# A nanobody against a thioredoxin-like protein

The target is a thioredoxin-like fold domain-containing protein from Methanosarcinales: MKHEIEIFTSGCYLCREAVEIVEKAKCSECTLTEYNLAEKCESEICLAKAKKYGIKAMPTIVVDGRIAIEGKPTVEKVKKVLGM

The starting nanobody is: QVQLVESGGGLVQAGGSLRLSCAASGRTSGILLMGWFRQAPGKEREFVAVVYWSSGSTDYAHSVKGRFTISRDNAKNTVYLQMNSLKPEDTAVYYCAVVILGDDGYAYMYWGQGTQVTVSS

Structure prediction before any mutation:
């Protein structure tokens, strides 16, 4: 099953851990895009998406356009939200 | 807690200029970026400009490049938006935003209440 995973980060220590955990836990067909708000990215996209989803804290994991996990995840929680 | 106070909005004729200010107060150590969004009547809120606090790098929406300049005063935790060559389509409520790294290892995003900019033809 293919999921679109977006992770909003800020370069914080918990953010780096969250990216590693999601990479480890995600399905092979799933896509992962990181929006690091502490680094220059295409800000029309990164900041616009943060506003659109109502991101209040980082890290936050968005799955298929909906906030799924706020804060640092576990491998088990990521697999659960992905239906694995 | 962090509070953002925008100021400098108002009514101006097309071709004119305005300078917006936004000051962050409260627990402000660890600012990562500050920026501006705007929302016109009947439209979605859109990105305008951002400055990254450590590097000083900036980015702009295509619609304002060359006309708007974002700058900062680190000592005052304040961001500015210089808006030149204003057009009626720049009419909107302008919102300030800040992203701050917290002591808990999370980063937080805060928004101001907005300041009205009206550009008459």
């Amino acid at each position: 099953m293919k999921h679109e995973i977006e992770i909003f980060t800020s370069g914080c220590y918990l953010c780096r851990e969250a990216v590693e955990i999601v990479e480890k836990a995600k399905c092979s067909e799933c896509t992962l895009t990181e929006y690091n708000l502490a680094e220059k990215c295409e800000s029309e996209i990164c900041l616009a998406k943060a506003k659109k989803y109502g991101i209040k804290a980082m890290p936050t994991i968005v799955v298929d356009g909906r906030i799924a996990i706020e804060g640092k995840p576990t491998v088990e929680k990521v697999k659960k939200v992905l239906g694995m | 807690q962090v509070q953002l106070v925008e100021s400098g909005g108002g009514l101006v004729q097309a071709g004119g200029s305005l300078r917006l200010s936004c000051a962050a107060s409260g627990r402000t150590s660890g600012i990562l970026l500050m920026g501006w969004f705007r929302q016109a009547p009947g439209k979605e809120r859109e990105f305008v400009a951002v400055v990254y606090w450590s590097s000083g790098s900036t980015d702009y929406a295509h619609s304002v490049k060359g006309r708007f300049t974002i700058s900062r005063d680190n000592a005052k935790n304040t961001v500015y938006l210089q808006m030149n060559s204003l057009k009626p389509e720049d009419t909107a409520v302008y919102y300030c935003a800040v992203v701050i790294l917290g002591d808990d290892g999370y980063a937080y995003m805060y928004w101001g209440q907005g300041t009205q900019v009206t550009v008459s033809s």

The site spans the target's L37 to E42 loop, the following helix from S43 to K51, and a loop from I55 to P59, with S10, C12, L14, G71 and K72 alongside. Residues are numbered sequentially along each chain, without an antibody numbering scheme. All structures and binding effects here are computed, not measured.

## The three CDR loops

Q: The starting design is our current lead, and it has no reliable pose, so its contacts are unknown. After V99R in CDR3, does predicted binding go down?

A: Yes, it goes down. A long, charged side chain replaces a small hydrophobic one, but the pose stays uncertain and offers no explanation.

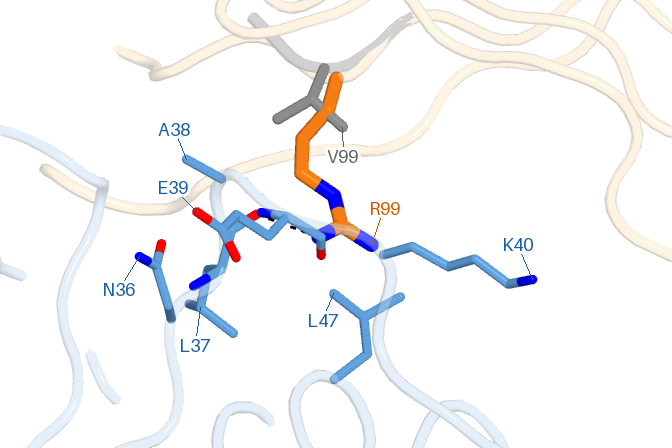
V99R near target L37 to K40 and L47, with the designs superimposed, the old side chain gray, the new one orange and target residues blue. Throughout, dashed lines are the polar contacts of just the one model drawn; only those that persist from model to model count as bonds in the text.

Q: D59N/Y108K removes a negative charge from CDR2 and trades a CDR3 ring for a positive charge. What do we expect relative to the current lead?

A: Binding is likely impaired. Neither design settles on the target, and we cannot separate the two mutations.

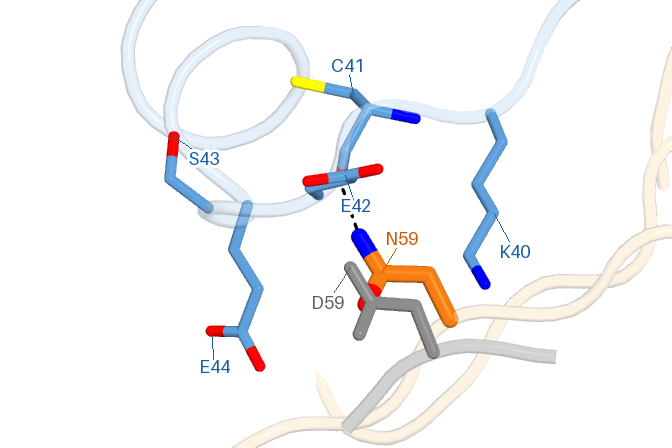
D59N beside target K40 to E44.

Q: Does Y52S, which shrinks a CDR2 tyrosine with no known partners, make the binder less effective?

A: Yes, it is predicted to be less effective. Serine keeps a hydroxyl and gives up the ring, but without a dependable pose we cannot name a lost contact.

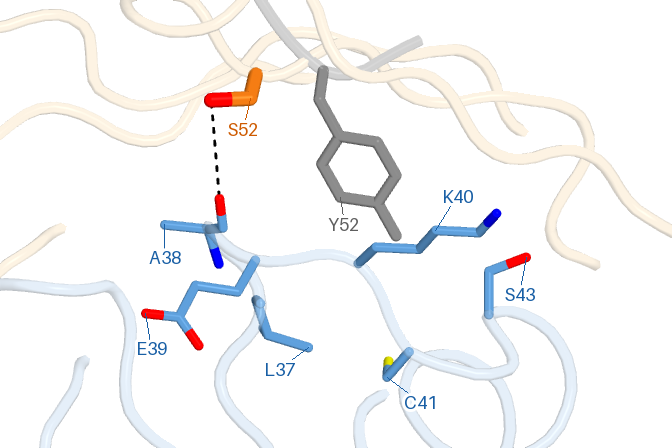
Y52S with target L37 to C41 and S43.

Q: After L32I in CDR1, where the contacts are also unknown, does predicted binding fall?

A: No, it stays about level. The side chains match in size and hydrophobicity, and the pose remains unresolved. We keep the starting design.

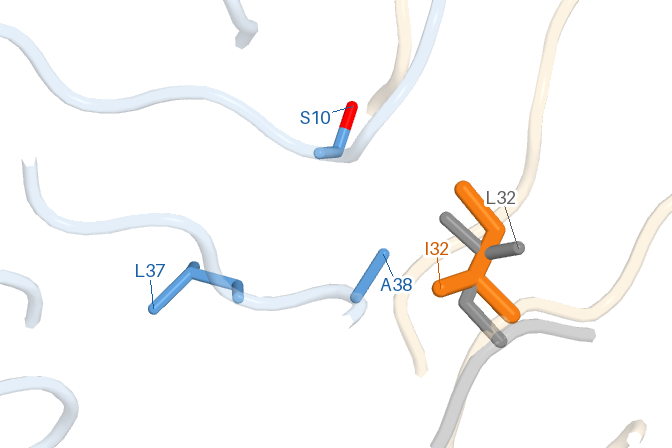
L32I with target S10, L37 and A38.

Q: M109W replaces a flexible CDR3 methionine, not yet placed on the target, with a broad ring system. What is the expected outcome?

A: Binding is likely improved, and this design becomes the current lead. A credible pose appears, with W109 resting against target L37, L47 and K56 and forming a backbone-to-backbone hydrogen bond with K56. The rigid indole probably covers the leucines well enough to anchor the loop.

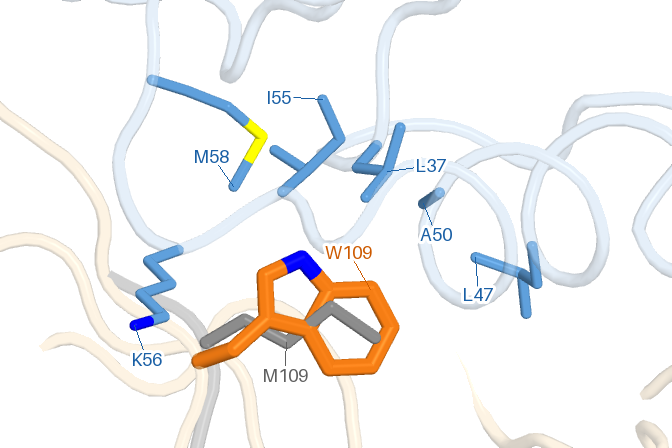
M109W among target L37, L47, A50, I55, K56 and M58.

## Around target L37, S43 and L47

Q: In this pose, L33 of CDR1 lies against target L37. Does L33M make the binder less effective?

A: Yes, far less in the prediction, and the pose becomes uncertain again. Methionine is also hydrophobic, so leucine's branched shape may be what suits this spot.

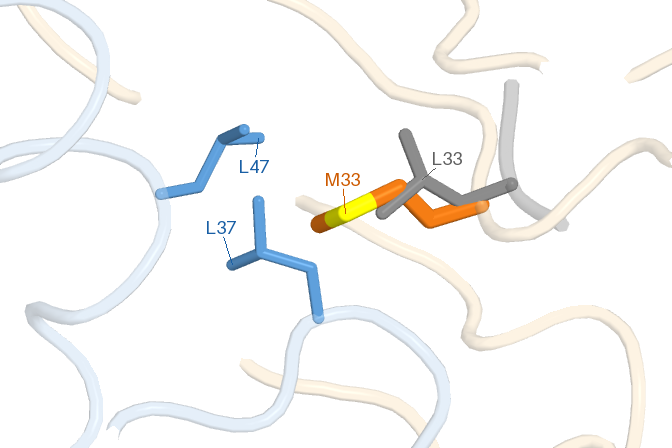
L33M beside target L37 and L47.

Q: Its neighbor L32 touches target S10 and A38. After L32Y, does predicted binding drop?

A: Yes, sharply, and no trustworthy pose remains. Isoleucine made little difference here, although that was before there was a pose. The larger tyrosine plausibly crowds the target's loops.

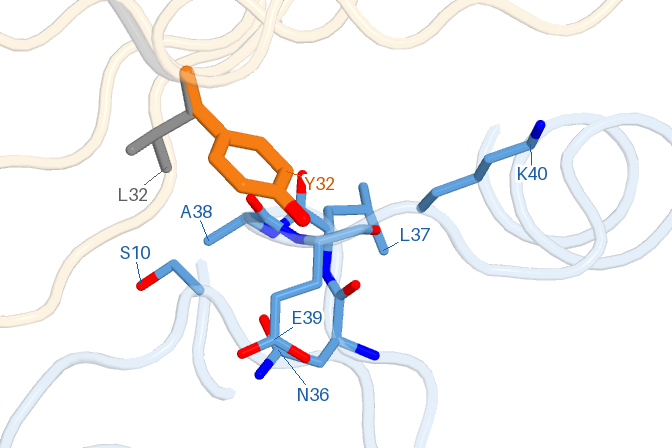
L32Y near target S10 and N36 to K40, with the designs superimposed.

Q: I100 in CDR3 has no lasting contact with the target. How should I100V compare with the current lead?

A: Binding is likely improved, so V100 is carried forward. Valine makes no steady contact either, leaving the gain unexplained by the interface. An effect on the loop's shape is possible.

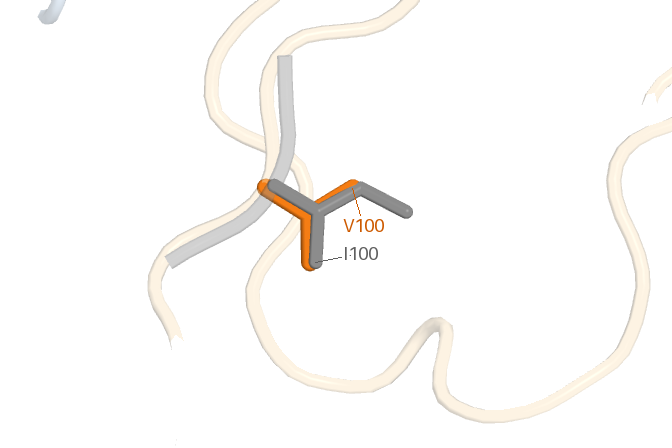
I100V, with no target residue close enough to draw.

Q: V50 in CDR2 sits against L47 on the target's helix. Does V50A render the binder less effective?

A: Yes, the predicted loss is large, and the design no longer docks convincingly. Alanine is probably too short to reach L47, leaving a gap in the hydrophobic packing.

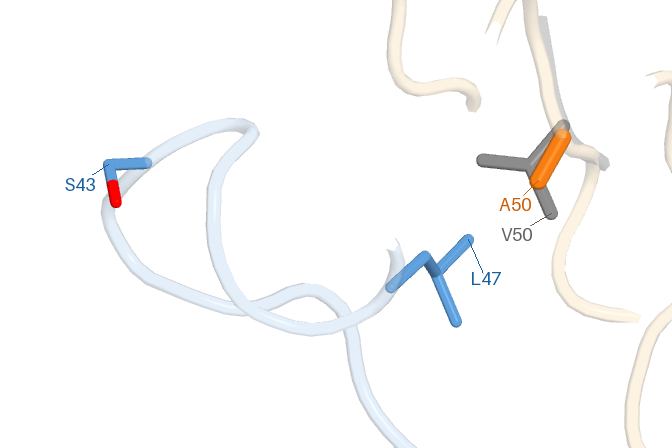
V50A facing target S43 and L47.

Q: D59 in CDR2 lies against target K40 and S43, hydrogen bonding to both the backbone and the side chain of S43. After D59V, does predicted binding go down?

A: Yes, a long way, and the pose is lost. Valine's side chain cannot form hydrogen bonds, so it likely leaves the polar groups at the start of the target's helix without a partner.

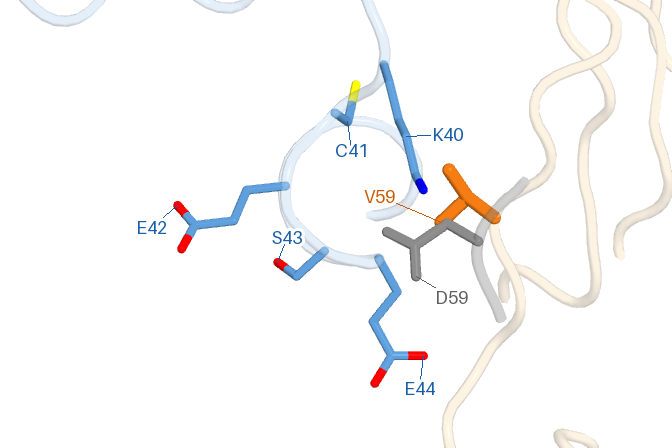
D59V beside target K40 to E44.

## CDR3 near target C12 and L14

Q: In CDR3, L101 only brushes target S10 and C12, while G105 grazes target C12 and L14. What do we expect from L101P/G105Y?

A: Binding is likely much impaired. P101 has no steady contact, Y105 leans on target L14, and binder Y106 gains target A57. In the framework, however, F37 loses target L47 and K51, and R45 moves away from K51. The new contacts at one edge seem to cost packing at the other, though this pair alone cannot tell us which mutation is responsible.

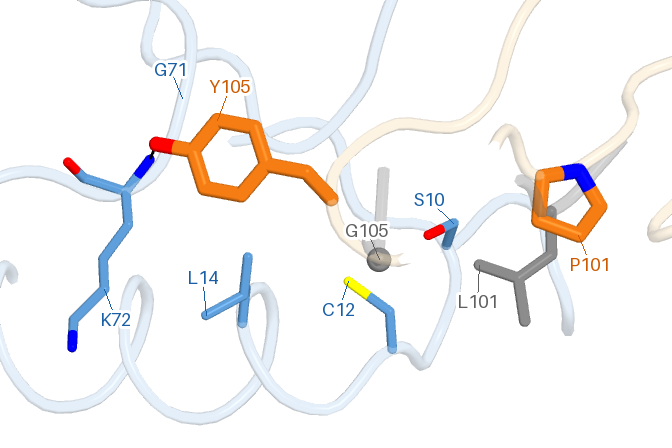
L101P/G105Y with target S10, C12, L14, G71 and K72.

Q: Does L101P alone, at the same leucine that brushes target S10 and C12, make the binder less effective?

A: No, it is predicted to be more effective, and it joins the current lead. Proline makes no lasting target contact, so it may help by restricting the loop's backbone. This also points to G105Y as the harmful half of the previous pair, at least alongside P101, perhaps because the loop needs glycine's small size or flexibility.

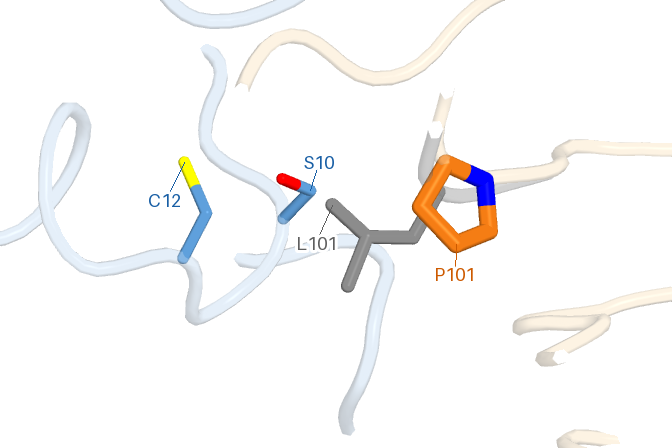
L101P near target S10 and C12.

Q: Binder V50 touches target L47, and Y106 in CDR3 spreads over target L14, M58, P59 and G71. After V50T/Y106R, does predicted binding decline?

A: No, it stays about level, and the current lead is unchanged. T50 still meets L47, while R106 keeps M58 and P59 but gives up L14 and G71. Threonine has valine's branched shape, which alanine lacked, so shape may matter most at position 50. The two mutations could also be offsetting each other.

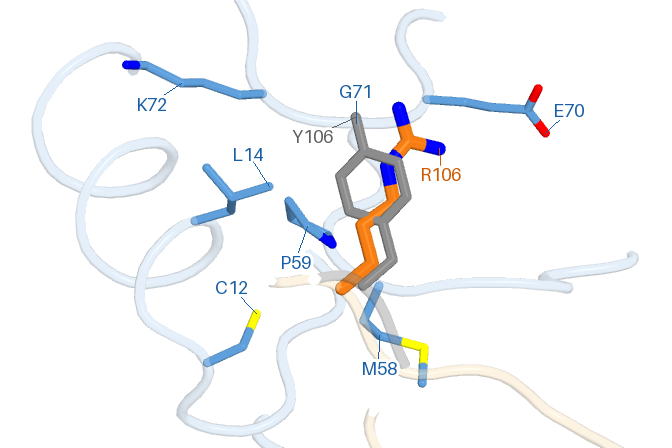
Y106R with target C12, L14, M58, P59 and E70 to K72.

## CDR2 and the neighboring loops

Q: Y52 in CDR2 rests on target E39 and K40 and hydrogen bonds to S43, while V99 in CDR3 lightly touches target L37 and M58. What is the expected outcome of Y52W/V99T?

A: Binding is likely much impaired. W52 lies along target A38 to C41 and hydrogen bonds to the backbone of L37 and E39, but the bond to S43 is gone. T99 only skims target M58, and binder F37 loses target L47. The bigger ring may shift the binder off the helix, or the more polar threonine may suit its surroundings poorly. Neither mutation is tested alone.

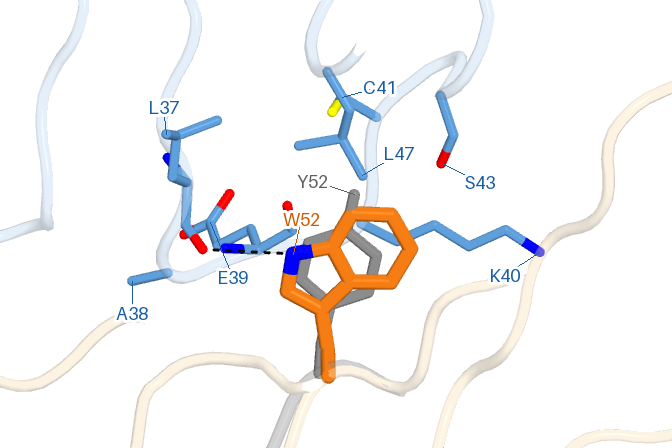
Y52W with target L37 to C41, S43 and L47.

Q: Neither S54 in CDR2 nor G102 in CDR3 is in steady contact with the target. Does S54R/G102S make the binder less effective?

A: No, it is predicted to be more effective, and both mutations enter the current lead. Neither new residue holds a contact, so the interface does not explain the gain. Arginine might complement nearby acidic groups, or serine might steady CDR3, but we cannot credit either one.

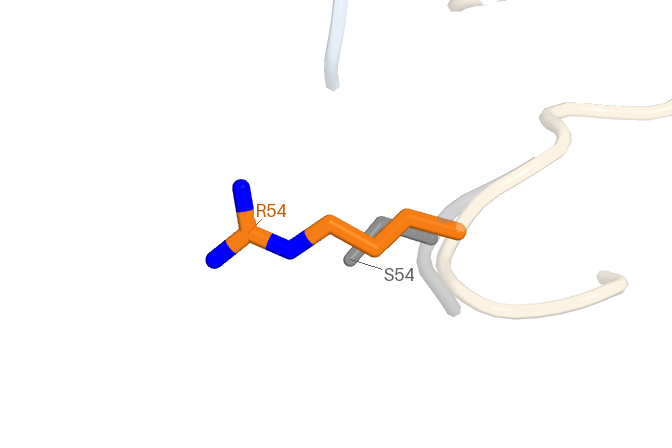
S54R, with no target residue close enough to draw.

Q: Binder L33 still touches target L37. After L33M in this newer background, does predicted binding go down?

A: Yes, though less steeply than before. M33 contacts target L47 in place of L37, and binder Y52 gains target A38. Meanwhile binder L32 loses target S10, and W109 loses target I55 and M58. Both results suggest that leucine's shape helps seat the residues around it.

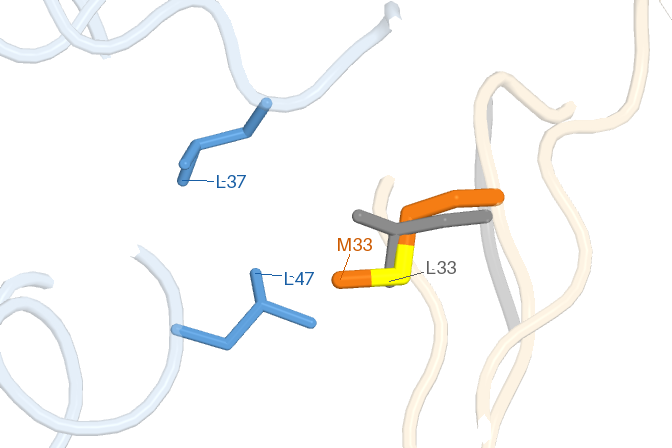
L33M with target L37 and L47.

Q: Binder D59 still lies against target K40 and S43 and hydrogen bonds to S43. How should D59W compare with the current lead?

A: Binding is likely much impaired, with no reliable pose. Like valine, tryptophan cannot reproduce the carboxylate's hydrogen bonds, and it adds bulk. The earlier loss with asparagine is consistent with a preference for aspartate, but that design also carried Y108K and had no pose.

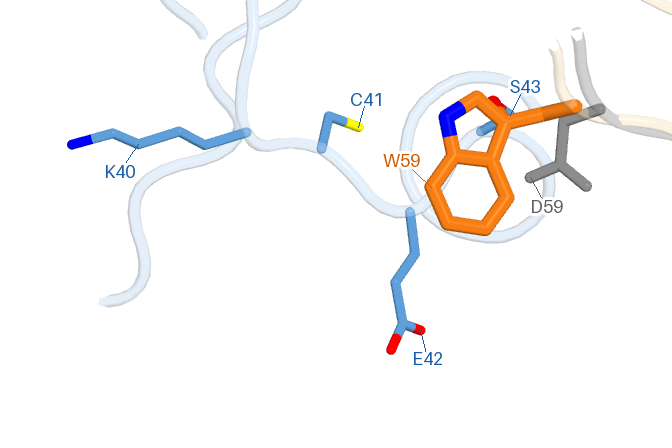
D59W beside target K40 to S43.

## What this target wants from a binder

The best design overall carries S54R/I100V/L101P/G102S/M109W. It has a confident modelled interface and is predicted to bind far better than the starting design.

Its sequence is: QVQLVESGGGLVQAGGSLRLSCAASGRTSGILLMGWFRQAPGKEREFVAVVYWRSGSTDYAHSVKGRFTISRDNAKNTVYLQMNSLKPEDTAVYYCAVVVPSDDGYAYWYWGQGTQVTVSS

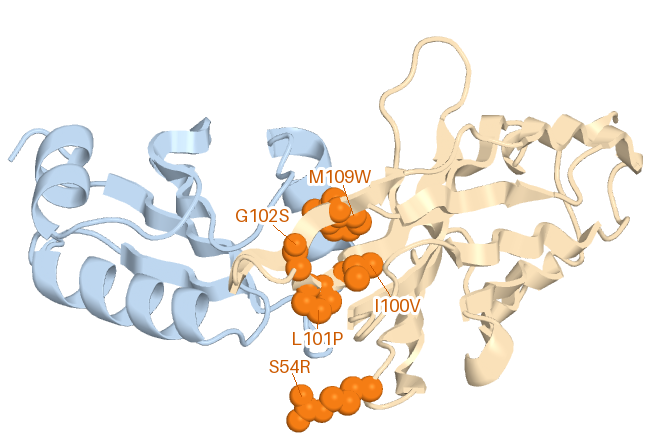
The final complex, with the target pale blue, the binder pale orange and the side chains that differ from the start as orange spheres.

The predictions favor a large aromatic anchor at binder position 109, where tryptophan ends up contacting target L37, L47, A50, I55, K56 and M58. Backbone hydrogen bonds from W109 to target K56 and from A107 to target M58 align CDR3 with that loop. Binder Y106 covers the patch around target P59, although arginine is tolerated there when paired with V50T.

Around the anchor, they favor closely fitted hydrophobic side chains: leucine at 33 against target L37, a leucine-sized residue at 32, and valine or a similar shape at 50 against target L47. Framework F37, F47 and W111 add packing along the target's helix, though none is mutated here.

At the polar edge, they favor aspartate at 59 and tyrosine at 52, both hydrogen bonded to target S43. The backbones of binder T58 and H62 add bonds to target K40 and E44. Valine at 100, proline at 101 and the R54/S102 pair are favored without steady contacts of their own.

The predictions argue against methionine at 33, alanine at 50, hydrophobic replacements at 59, and tyrosine at 32 or probably 105. They also disfavor gaining local contacts at the expense of packing on the target's helix, since both designs that pull binder F37 off target L47 fare far worse.